Interviewer: What is the target?

Designer: A DUF6457 domain-containing protein from Actinomycetes, possibly just one domain of it.

Interviewer: And the site? The binder is an antibody Fv, and each chain is numbered sequentially.

Target: MSTYPPGLDRWADELAPALGLSQADVPTEVLLDVTRDVAHAVLRPAGPITTYLIGLAVANGMSVEDAAARVHELVKAKEAG

Starting design: VH: EVQLQQSGPELVKPGASVKMSCKASGYTFTFDDMHWVKQKPGQGLEWIGYIDPKKGKTKYNEKFKGKATLTSDKSSSTAYMELSSLTSEDSAVYYCARDDPLDYWGQGTLVTVSA VL: DIVMTQSPATLSVTPGDRVSLSCRASQSIMNYLHWYRQKSHESPRLLIKYASTLESGIPSRFSGSGSGSDFTLSINSVEPEDVGVYYCQNSYTSISTFGSGTKLEIK

The predicted pose of the binder on its target:
């Protein structure tokens, strides 16, 4: 039961060590969900920008779940306005 | 192999409604938005809107708000479009297509509105 | 809405000709521009995605160029099977729009 293409996990496994990261446990489904919401509500190129900023927030101690929730809240505000 | 199989042609009277389907196979239905496109005979492509089958969210071309209603059923991997208050202007072929970009298209559903 | 303007409306060519089809957007759409060909009595088929990336299975005689608001589809040696109508499509925002199409004919 795959919720996203399995090739994304293989790509993450290749990319992480190339960036000097020892853990490749990427929250792929969460990031894809957030990217899709942002593309719908803002602009398609806003997806990569959002995932980058989420990465910075997580690196500074925020959980990915909290970061994603904050993005979804902003998306909801955009859709309502 | 990705396939989008659309329901058969419809001959309908003005003022009625019609609901057509687009059954997806060969990929996970909830991964991608499903778009709908109108093409009147001998004319170009006109974007109607999309549905996100994961969340049920929709977006419509302003021209089709109130005319088209997009729904989907995850359990059957099927997207639906209902057209209401039909007029002769609604006579067209209607396509479903998988987003990003529109890489797979259904075969089209012909709707003919005739008194 | 972003208006996509295609030119020419009709292009009549001889097999072997090199042709270029133009698509212009009413504002910058970066590279969120896709090209489709629709043969008579068929569904549209994706040819080029993101302005310049050839879709798998599409012959290498097709290419795309441009970015921002000015885009070109090129066929470097037209074949009889290339007859059809070519559409550009913007996917920059959640509202998608198609150009009016360029009909490619063989003389």
């Amino acid at each position: 039961m795959s919720t996203y293409p399995p090739g994304l996990d293989r790509w993450a496994d290749e990319l992480a060590p190339a960036l000097g990261l020892s853990q490749a446990d990427v929250p792929t489904e969460v990031l894809l969900d957030v990217t899709r919401d942002v593309a719908h509500a803002v602009l398609r190129p806003a997806g990569p920008i959002t995932t980058y900023l989420i990465g910075l927030a997580v690196a500074n101690g925020m959980s990915v779940e909290d970061a994603a929730a904050r993005v979804h809240e902003l998306v909801k505000a955009k859709e309502a306005g | 192999e990705v396939q989008l199989q659309q329901s058969g042609p419809e001959l309908v009277k003005p003022g009625a409604s019609v609901k057509m389907s687009c059954k997806a196979s060969g990929y996970t239905f909830t991964f991608d938005d499903m778009h709908w496109v109108k093409q009147k005979p001998g004319q170009g492509l006109e974007w109607i809107g999309y549905i996100d089958p994961k969340k049920g969210k929709t977006k419509y071309n302003e021209k089709f708000k109130g005319k088209a209603t997009l729904t989907s059923d995850k359990s059957s991997s099927t997207a639906y479009m209902e057209l209401s208050s039909l007029t002769s202007e609604d006579s067209a072929v209607y396509y479903c297509a998988r987003d990003d970009p529109l890489d797979y298209w259904g075969q089209g559903t012909l709707v003919t509105v005739s008194a | 809405d972003i208006v996509m303007t295609q030119s020419p409306a009709t292009l009549s060519v001889t097999p072997g000709d090199r042709v270029s089809l133009s698509c212009r957007a009413s504002q910058s759409i970066m590279n969120y521009l896709h090209w489709y060909r629709q043969k008579s009595h068929e569904s549209p088929r994706l040819l080029i995605k993101y302005a310049s990336t050839l879709e798998s299975g599409i012959p290498s005689r097709f290419s795309g160029s441009g970015s921002g608001s000015d885009f070109t589809l090129s066929i470097n040696s037209v074949e009889p099977e290339d007859v059809g109508v070519y559409y550009c499509q913007n996917s920059y925002t959640s509202i998608s729009t198609f150009g009016s199409g360029t009909k490619l004919e063989i003389k």

Designer: The site is largely helical and includes target Glu29, Asp33, Arg36, Asp37, His40, Arg44 and Pro45, along with the N-terminal loop. Every structure and outcome here is a model's prediction, with no binding measured. Each step is compared with the template, the best design so far.

Interviewer: The first step is heavy-chain D33L/D52Q. Both aspartates form salt bridges with target Arg36 and contact His40. What happens?

Designer: Predicted affinity decreases sharply, and no reliable pose emerges. Removing both charges probably leaves the arginine poorly compensated.

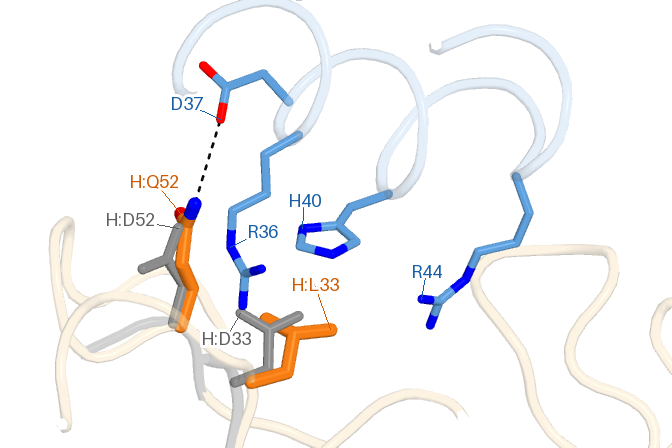
Heavy-chain D33L/D52Q near target Arg36 and His40, with old side chains gray, new ones orange and target residues blue. The close-ups each come from a single predicted structure, whose polar contacts are dashed; the text goes by what most predictions agree on, which may be fewer bonds.

Interviewer: What about heavy-chain T28I/D32L/D52W? Thr28 grazes target Ser2, Asp32 makes a backbone hydrogen bond to Arg36, and Asp52 pairs with that arginine.

Designer: A large predicted gain makes this the template. Ile28 lies along target Ser2 through Pro5, Trp52 covers target Asp33, Arg36, Asp37 and His40, and heavy-chain Leu32 only brushes Arg36. Broader packing seems to outweigh the lost polar bonds, though no edit is isolated.

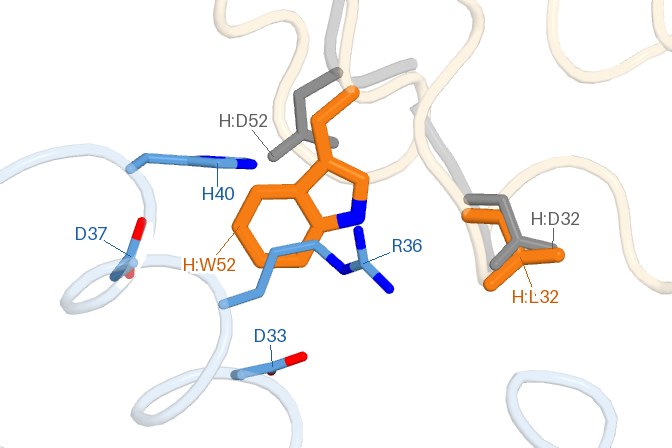
Heavy-chain D52W/D32L with target Asp33, Arg36, Asp37 and His40.

Interviewer: Next is heavy-chain I28T/L32D/K55T. Ile28 and Leu32 hold those new positions, while Lys55 touches target Asp33 and pairs with Asp37.

Designer: It ranks far lower. Asp32 gains a salt bridge to target Arg36, but Thr28 keeps only Thr3 and Thr55 loses steady contact. The new bridge apparently cannot cover those losses.

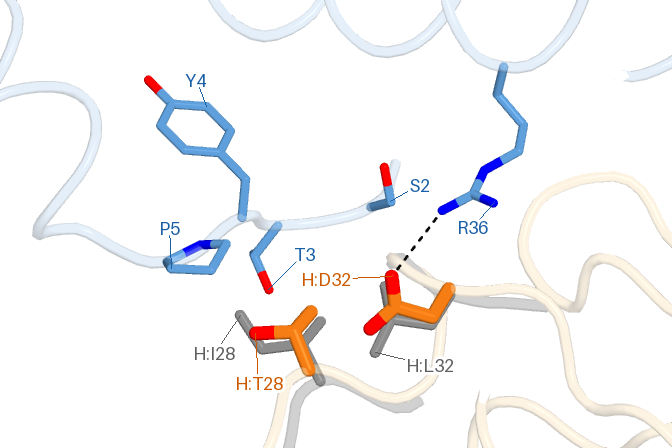
Heavy-chain I28T/L32D with target Ser2 through Pro5 and Arg36.

Interviewer: And heavy-chain F31A/Y50W/L102F? Phe31 rests against target Tyr4, Pro5, Leu8 and Leu32, Tyr50 meets His40, and Leu102 has no stable contact.

Designer: Predicted binding is improved, so all three carry forward. Ala31 gives up the packing but retains a backbone bond to target Arg36, Trp50 still meets His40, and Phe102 stays off the target. The larger ring may suit the histidine, but the contacts don't settle the cause.

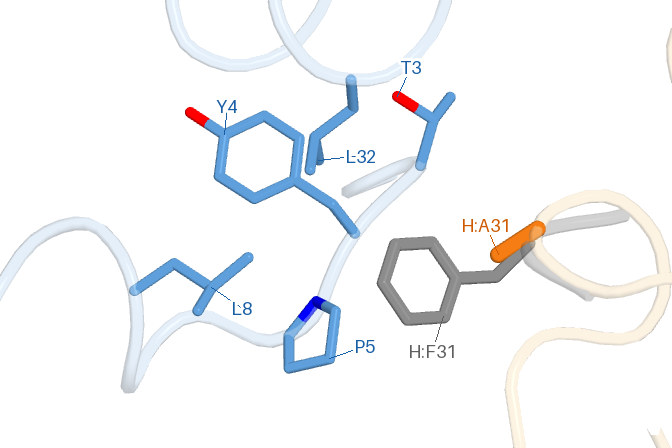
Heavy-chain F31A with target Tyr4, Pro5, Leu8 and Leu32.

Interviewer: Take heavy-chain I28T/W50Y/W52D, replacing the isoleucine on the target's N-terminal loop and both tryptophans at its His40.

Designer: The predicted loss is large. Tyr50 keeps target His40 and Asp52 bridges to Arg36, but packing against the loop and helix shrinks. Even with further salt bridges appearing nearby, charge seems a poor substitute for that coverage.

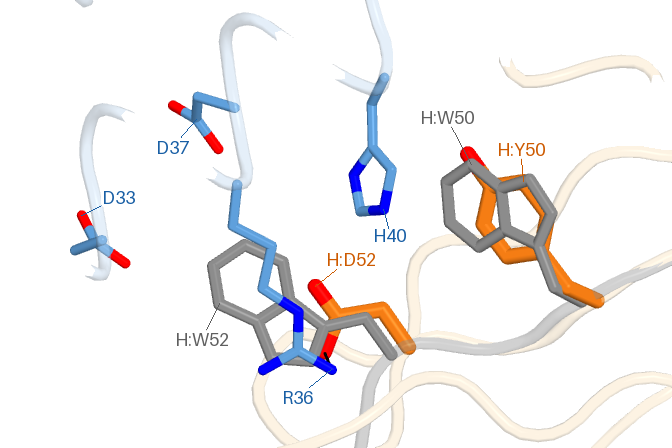
Heavy-chain W52D/W50Y with target Asp33, Arg36, Asp37 and His40.

Interviewer: How about heavy-chain P101T with light-chain S96A? Neither original residue steadily touches the target.

Designer: The pair ranks higher and joins the template. Neither replacement makes steady contact, but heavy-chain Asp100 now leans against target Arg44, and light-chain Thr93 gains a backbone hydrogen bond to it. The edits may help by repositioning their loops.

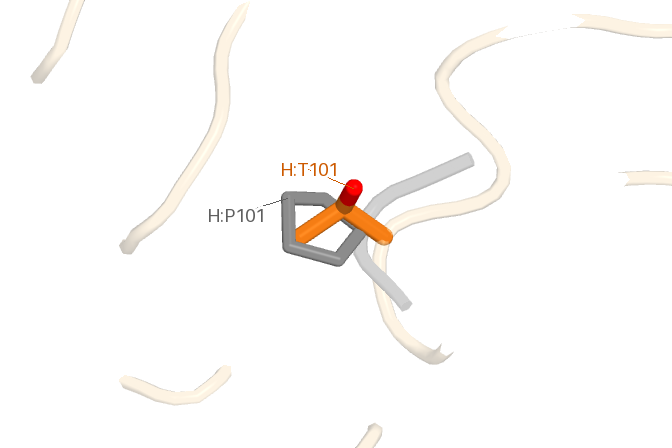
Heavy-chain P101T, with no target residue close enough to be drawn.

Interviewer: Now heavy-chain I28L with light-chain Y32E. Ile28 contacts target Thr3, Tyr4 and Pro5, and Tyr32 lies against Arg44 and Pro45.

Designer: Predicted affinity decreases. Leu28 misses target Pro5, while Glu32 keeps the tyrosine's neighbors without forming a salt bridge. Either change in shape could loosen the fit.

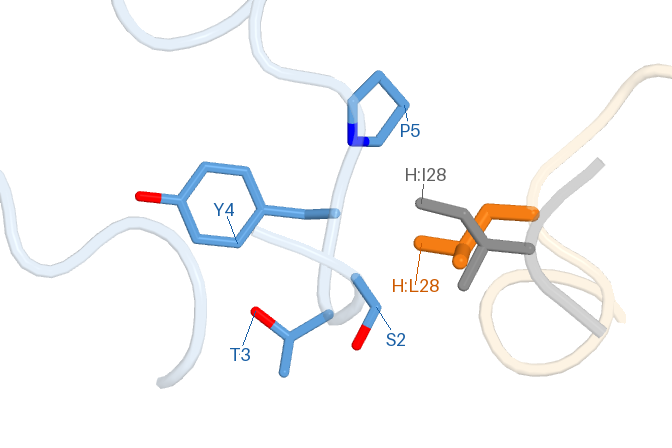
Heavy-chain I28L with target Ser2 through Pro5.

Interviewer: What of heavy-chain L32F/K57Y? Leu32 skims target Arg36, and Lys57 pairs with Asp37 and Glu79.

Designer: This brings a predicted loss. Phe32 adds no contact, and Tyr57 only grazes target Asp37. The likely cost is losing a positive charge between acidic residues.

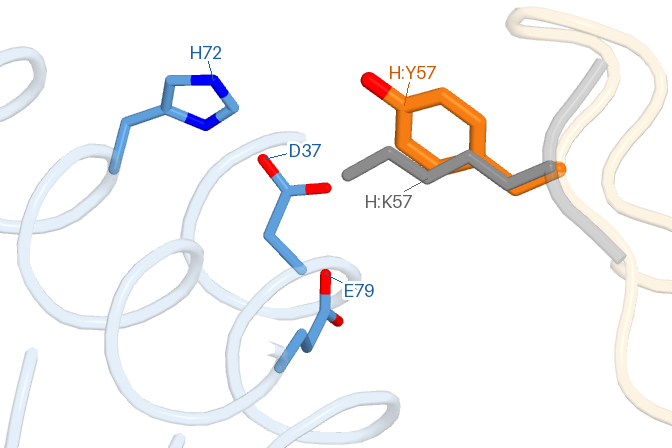
Heavy-chain K57Y with target Asp37, His72 and Glu79.

Interviewer: Consider heavy-chain W50Q/D100W with light-chain T93M. Trp50 contacts target His40, Asp100 pairs with Arg44, and Thr93 bonds to Arg44 too.

Designer: It ranks much lower, with no dependable pose to inspect. Losing both the ring at target His40 and the acid at Arg44 is a plausible cause.

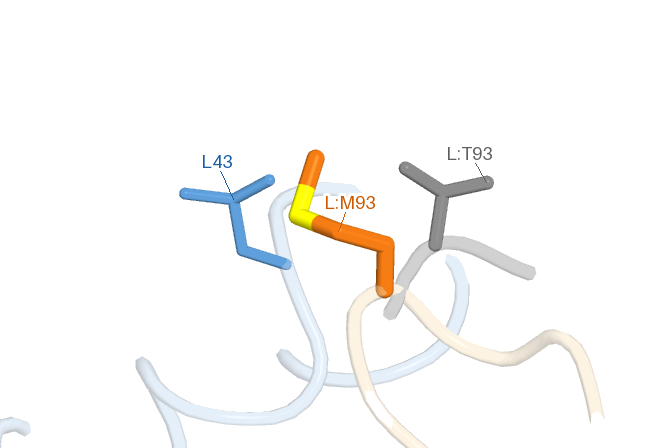
Light-chain T93M beside target Leu43.

Interviewer: Then heavy-chain K54R/K55T with light-chain T93N? Lys54 bridges target Glu29 and Asp33, Lys55 bridges Asp37, and Thr93 holds Arg44.

Designer: Predicted binding is greatly reduced. Arg54 keeps only target Asp33, Thr55 has no lasting contact, and Asn93 merely brushes Leu43 and Arg44. Thinner charge pairing along the acidic helix probably contributes.

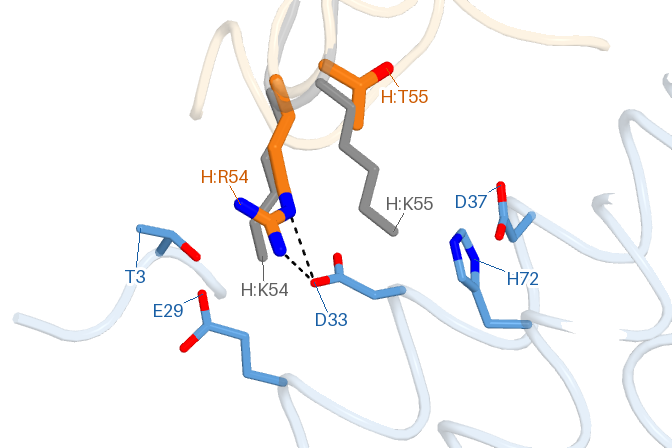
Heavy-chain K54R/K55T with target Glu29, Asp33 and Asp37.

Interviewer: Another step combines heavy-chain W50Y/K55T and light-chain M30S. The originals touch target His40, Asp37 and Pro45, respectively.

Designer: The combination ranks lower. Tyr50 stays against target His40, but Thr55 and Ser30 both fall out of contact, presumably too short to reach.

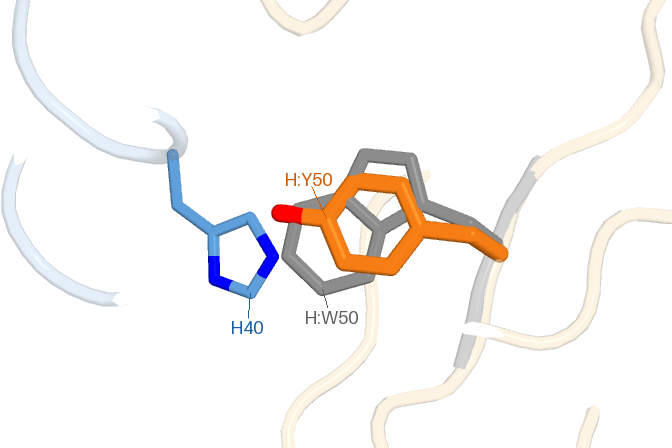
Heavy-chain W50Y beside target His40.

Interviewer: And heavy-chain I28D/K54Y with light-chain Y92F? Ile28 sits on the target's N-terminal loop, Lys54 pairs with its Glu29 and Asp33, and Tyr92 contacts its Leu43 through Pro45.

Designer: Predicted affinity decreases steeply, and the pose is uncertain. Putting charge on a packing surface while removing it from a salt-bridging position seems likelier to matter than the tyrosine's lost hydroxyl.

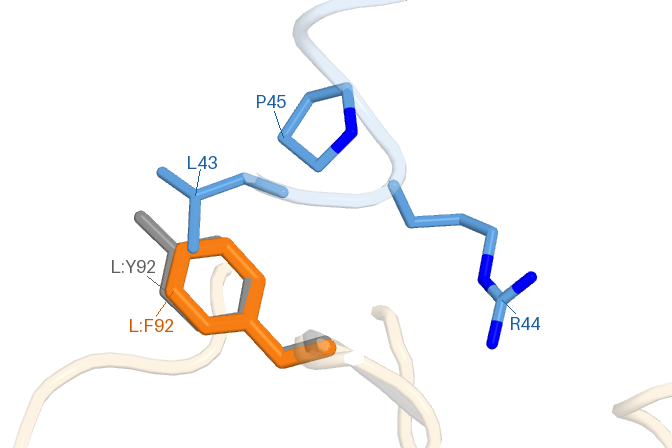
Light-chain Y92F, laid onto the earlier design's pose, with target Leu43, Arg44 and Pro45.

Interviewer: What about heavy-chain A31F/W50Y/W52D? Ala31 bonds to target Arg36 through the backbone, and the tryptophans both meet His40.

Designer: Predicted binding is reduced. Phe31 regains target Tyr4, Pro5, Leu8 and Leu32, Tyr50 keeps His40, and Asp52 pairs with Arg36. However, positions 52 and 54 both lose target Asp33, which may outweigh the restored packing.

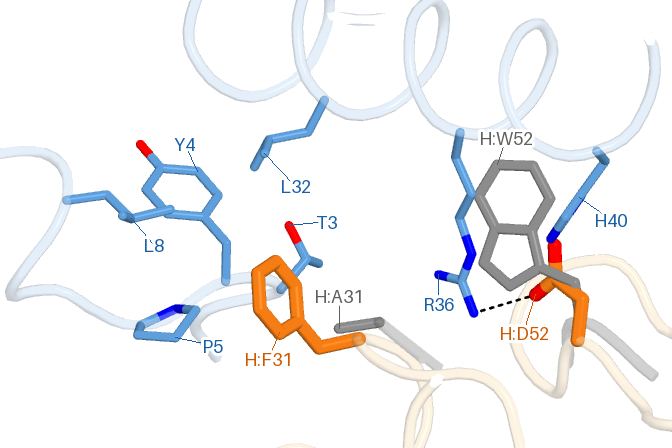
Heavy-chain A31F/W52D with target Tyr4, Pro5, Leu8, Leu32, Arg36 and His40.

Interviewer: Heavy-chain I28T/L32D/W52D restores starting residues where the template touches the target's N-terminal loop, Asp33, Arg36 and His40. How does it fare?

Designer: It ranks below the template. Asp32 and Asp52 bond to target Arg36, but Thr28 scarcely reaches Thr3 and heavy-chain Asp99 loses its Arg36 bridge. Again, polar bonds appear not to replace the packing.

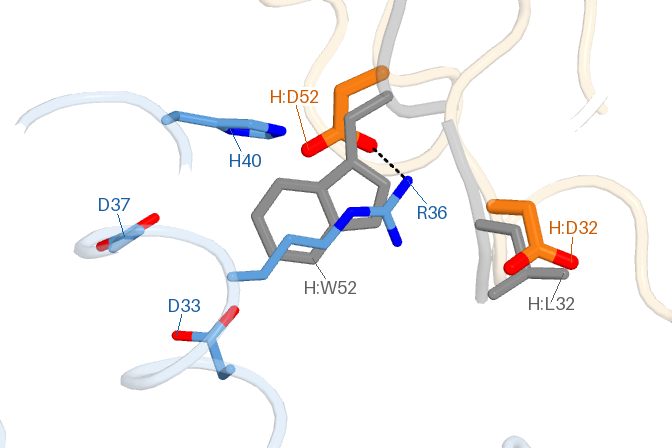
Heavy-chain W52D/L32D with target Asp33, Arg36, Asp37 and His40.

Interviewer: And heavy-chain I28V/W52D, changing just the isoleucine on target Thr3 through Pro5 and the tryptophan over target Asp33, Arg36 and His40?

Designer: There is a large predicted loss. Val28 misses target Pro5, and Asp52 pairs with Arg36 while heavy-chain Asp99 and Lys54 each lose a salt bridge. Reduced coverage may be responsible, though the contacts don't explain why this fares worse than the previous step.

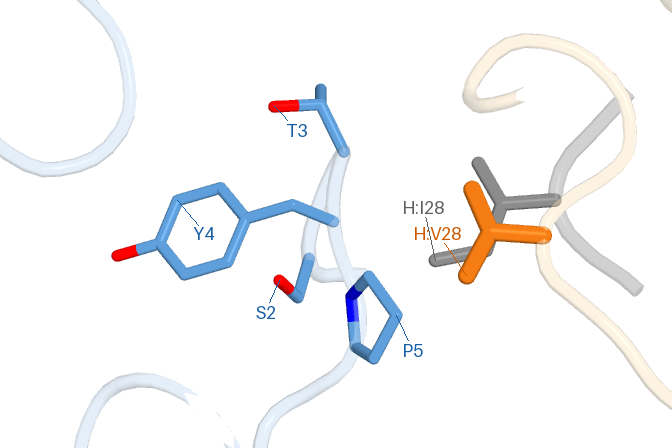
Heavy-chain I28V with target Ser2 through Pro5.

Interviewer: Now heavy-chain L32A with light-chain Y32L/Y92Q. Leu32 grazes target Arg36, while the tyrosines surround Leu43, Arg44 and Pro45.

Designer: Predicted affinity decreases. Ala32 still grazes target Arg36, but light-chain Leu32 loses Arg44, Gln92 loses Leu43, and Thr93 drops its hydrogen bond. Aromatic rings probably enclose this stretch better.

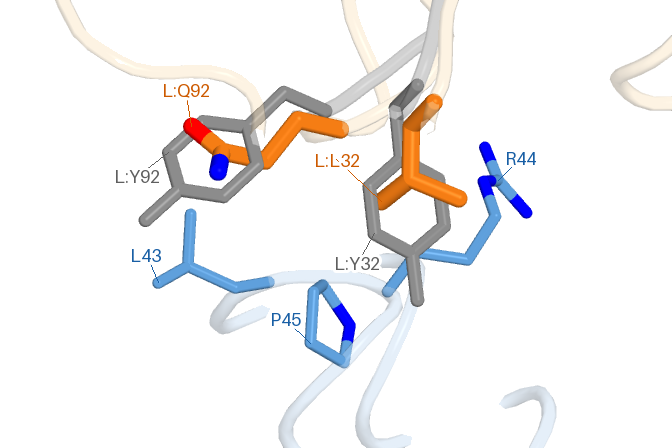
Light-chain Y92Q/Y32L with target Leu43, Arg44 and Pro45.

Interviewer: Take heavy-chain I28F/D33N with light-chain S94R. Ile28 contacts the target's N-terminal loop, heavy-chain Asp33 binds target Arg36 and His40, and Ser94 bonds to the His40 backbone.

Designer: It ranks far lower and yields no trustworthy pose. Asparagine cannot form the salt bridge, and the two larger side chains may crowd the interface.

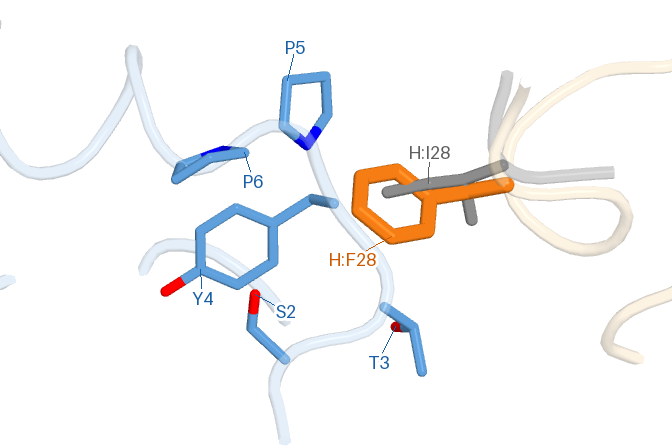
Heavy-chain I28F with target Ser2 through Pro6.

Interviewer: And heavy-chain D33Y with light-chain Y32I/Y92R? The aspartate holds target Arg36 and His40, and the tyrosines flank Arg44 and Pro45.

Designer: Predicted binding is strongly reduced, with the pose unresolved. The acid facing target Arg36 is gone, and Arg92 could repel target Arg44.

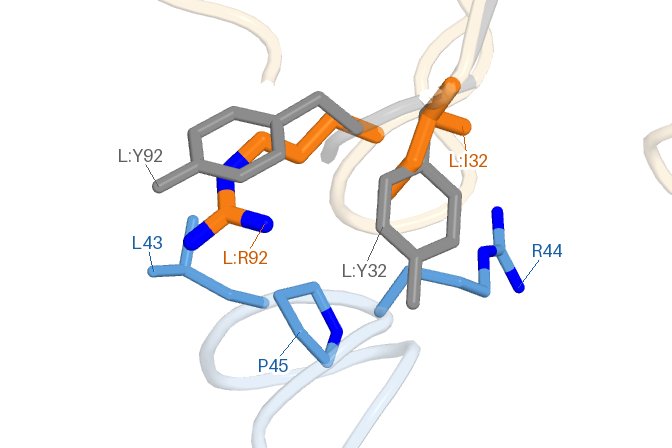
Light-chain Y92R/Y32I, laid onto the earlier design's pose, with target Leu43, Arg44 and Pro45.

Interviewer: Which design is best overall?

Designer: The template from the sixth step, with heavy-chain T28I/F31A/D32L/Y50W/D52W/P101T/L102F and light-chain S96A. It ranks far higher than the start, with a confidently predicted interface.

Final design: VH: EVQLQQSGPELVKPGASVKMSCKASGYIFTALDMHWVKQKPGQGLEWIGWIWPKKGKTKYNEKFKGKATLTSDKSSSTAYMELSSLTSEDSAVYYCARDDTFDYWGQGTLVTVSA VL: DIVMTQSPATLSVTPGDRVSLSCRASQSIMNYLHWYRQKSHESPRLLIKYASTLESGIPSRFSGSGSGSDFTLSINSVEPEDVGVYYCQNSYTSIATFGSGTKLEIK

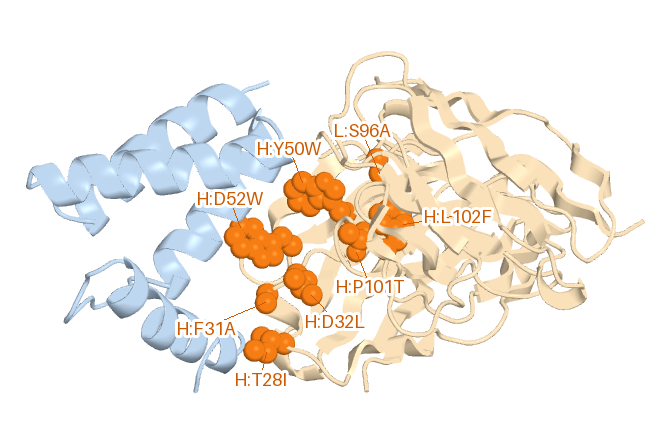
The whole final complex, target pale blue and binder pale orange, with side chains that differ from the start as orange spheres.

Interviewer: So what does this target want from a binder?

Designer: Edits always come in groups, so individual preferences are inferences. On the heavy chain, the predictions favor isoleucine at 28 against the target's N-terminal loop and tryptophans at 50 and 52 around target His40. They favor lysines at 54, 55 and 57 facing target Glu29, Asp33, Asp37 and Glu79, with aspartates at 33 and 99 for target Arg36 and at 100 for Arg44. Heavy-chain 31 can be small.

On the light chain, they favor Met30, Tyr32 and Tyr92 around target Leu43 through Pro45, with positions 91 to 94 hydrogen-bonding to target Arg44 and His40.

They disfavor trading heavy-chain Trp52 for a salt bridge, changing the shape of Ile28, neutralizing the lysines or stripping the light chain's rings. Replacing heavy-chain Asp33 looks especially risky, since no variant lacking it has a reliable predicted pose.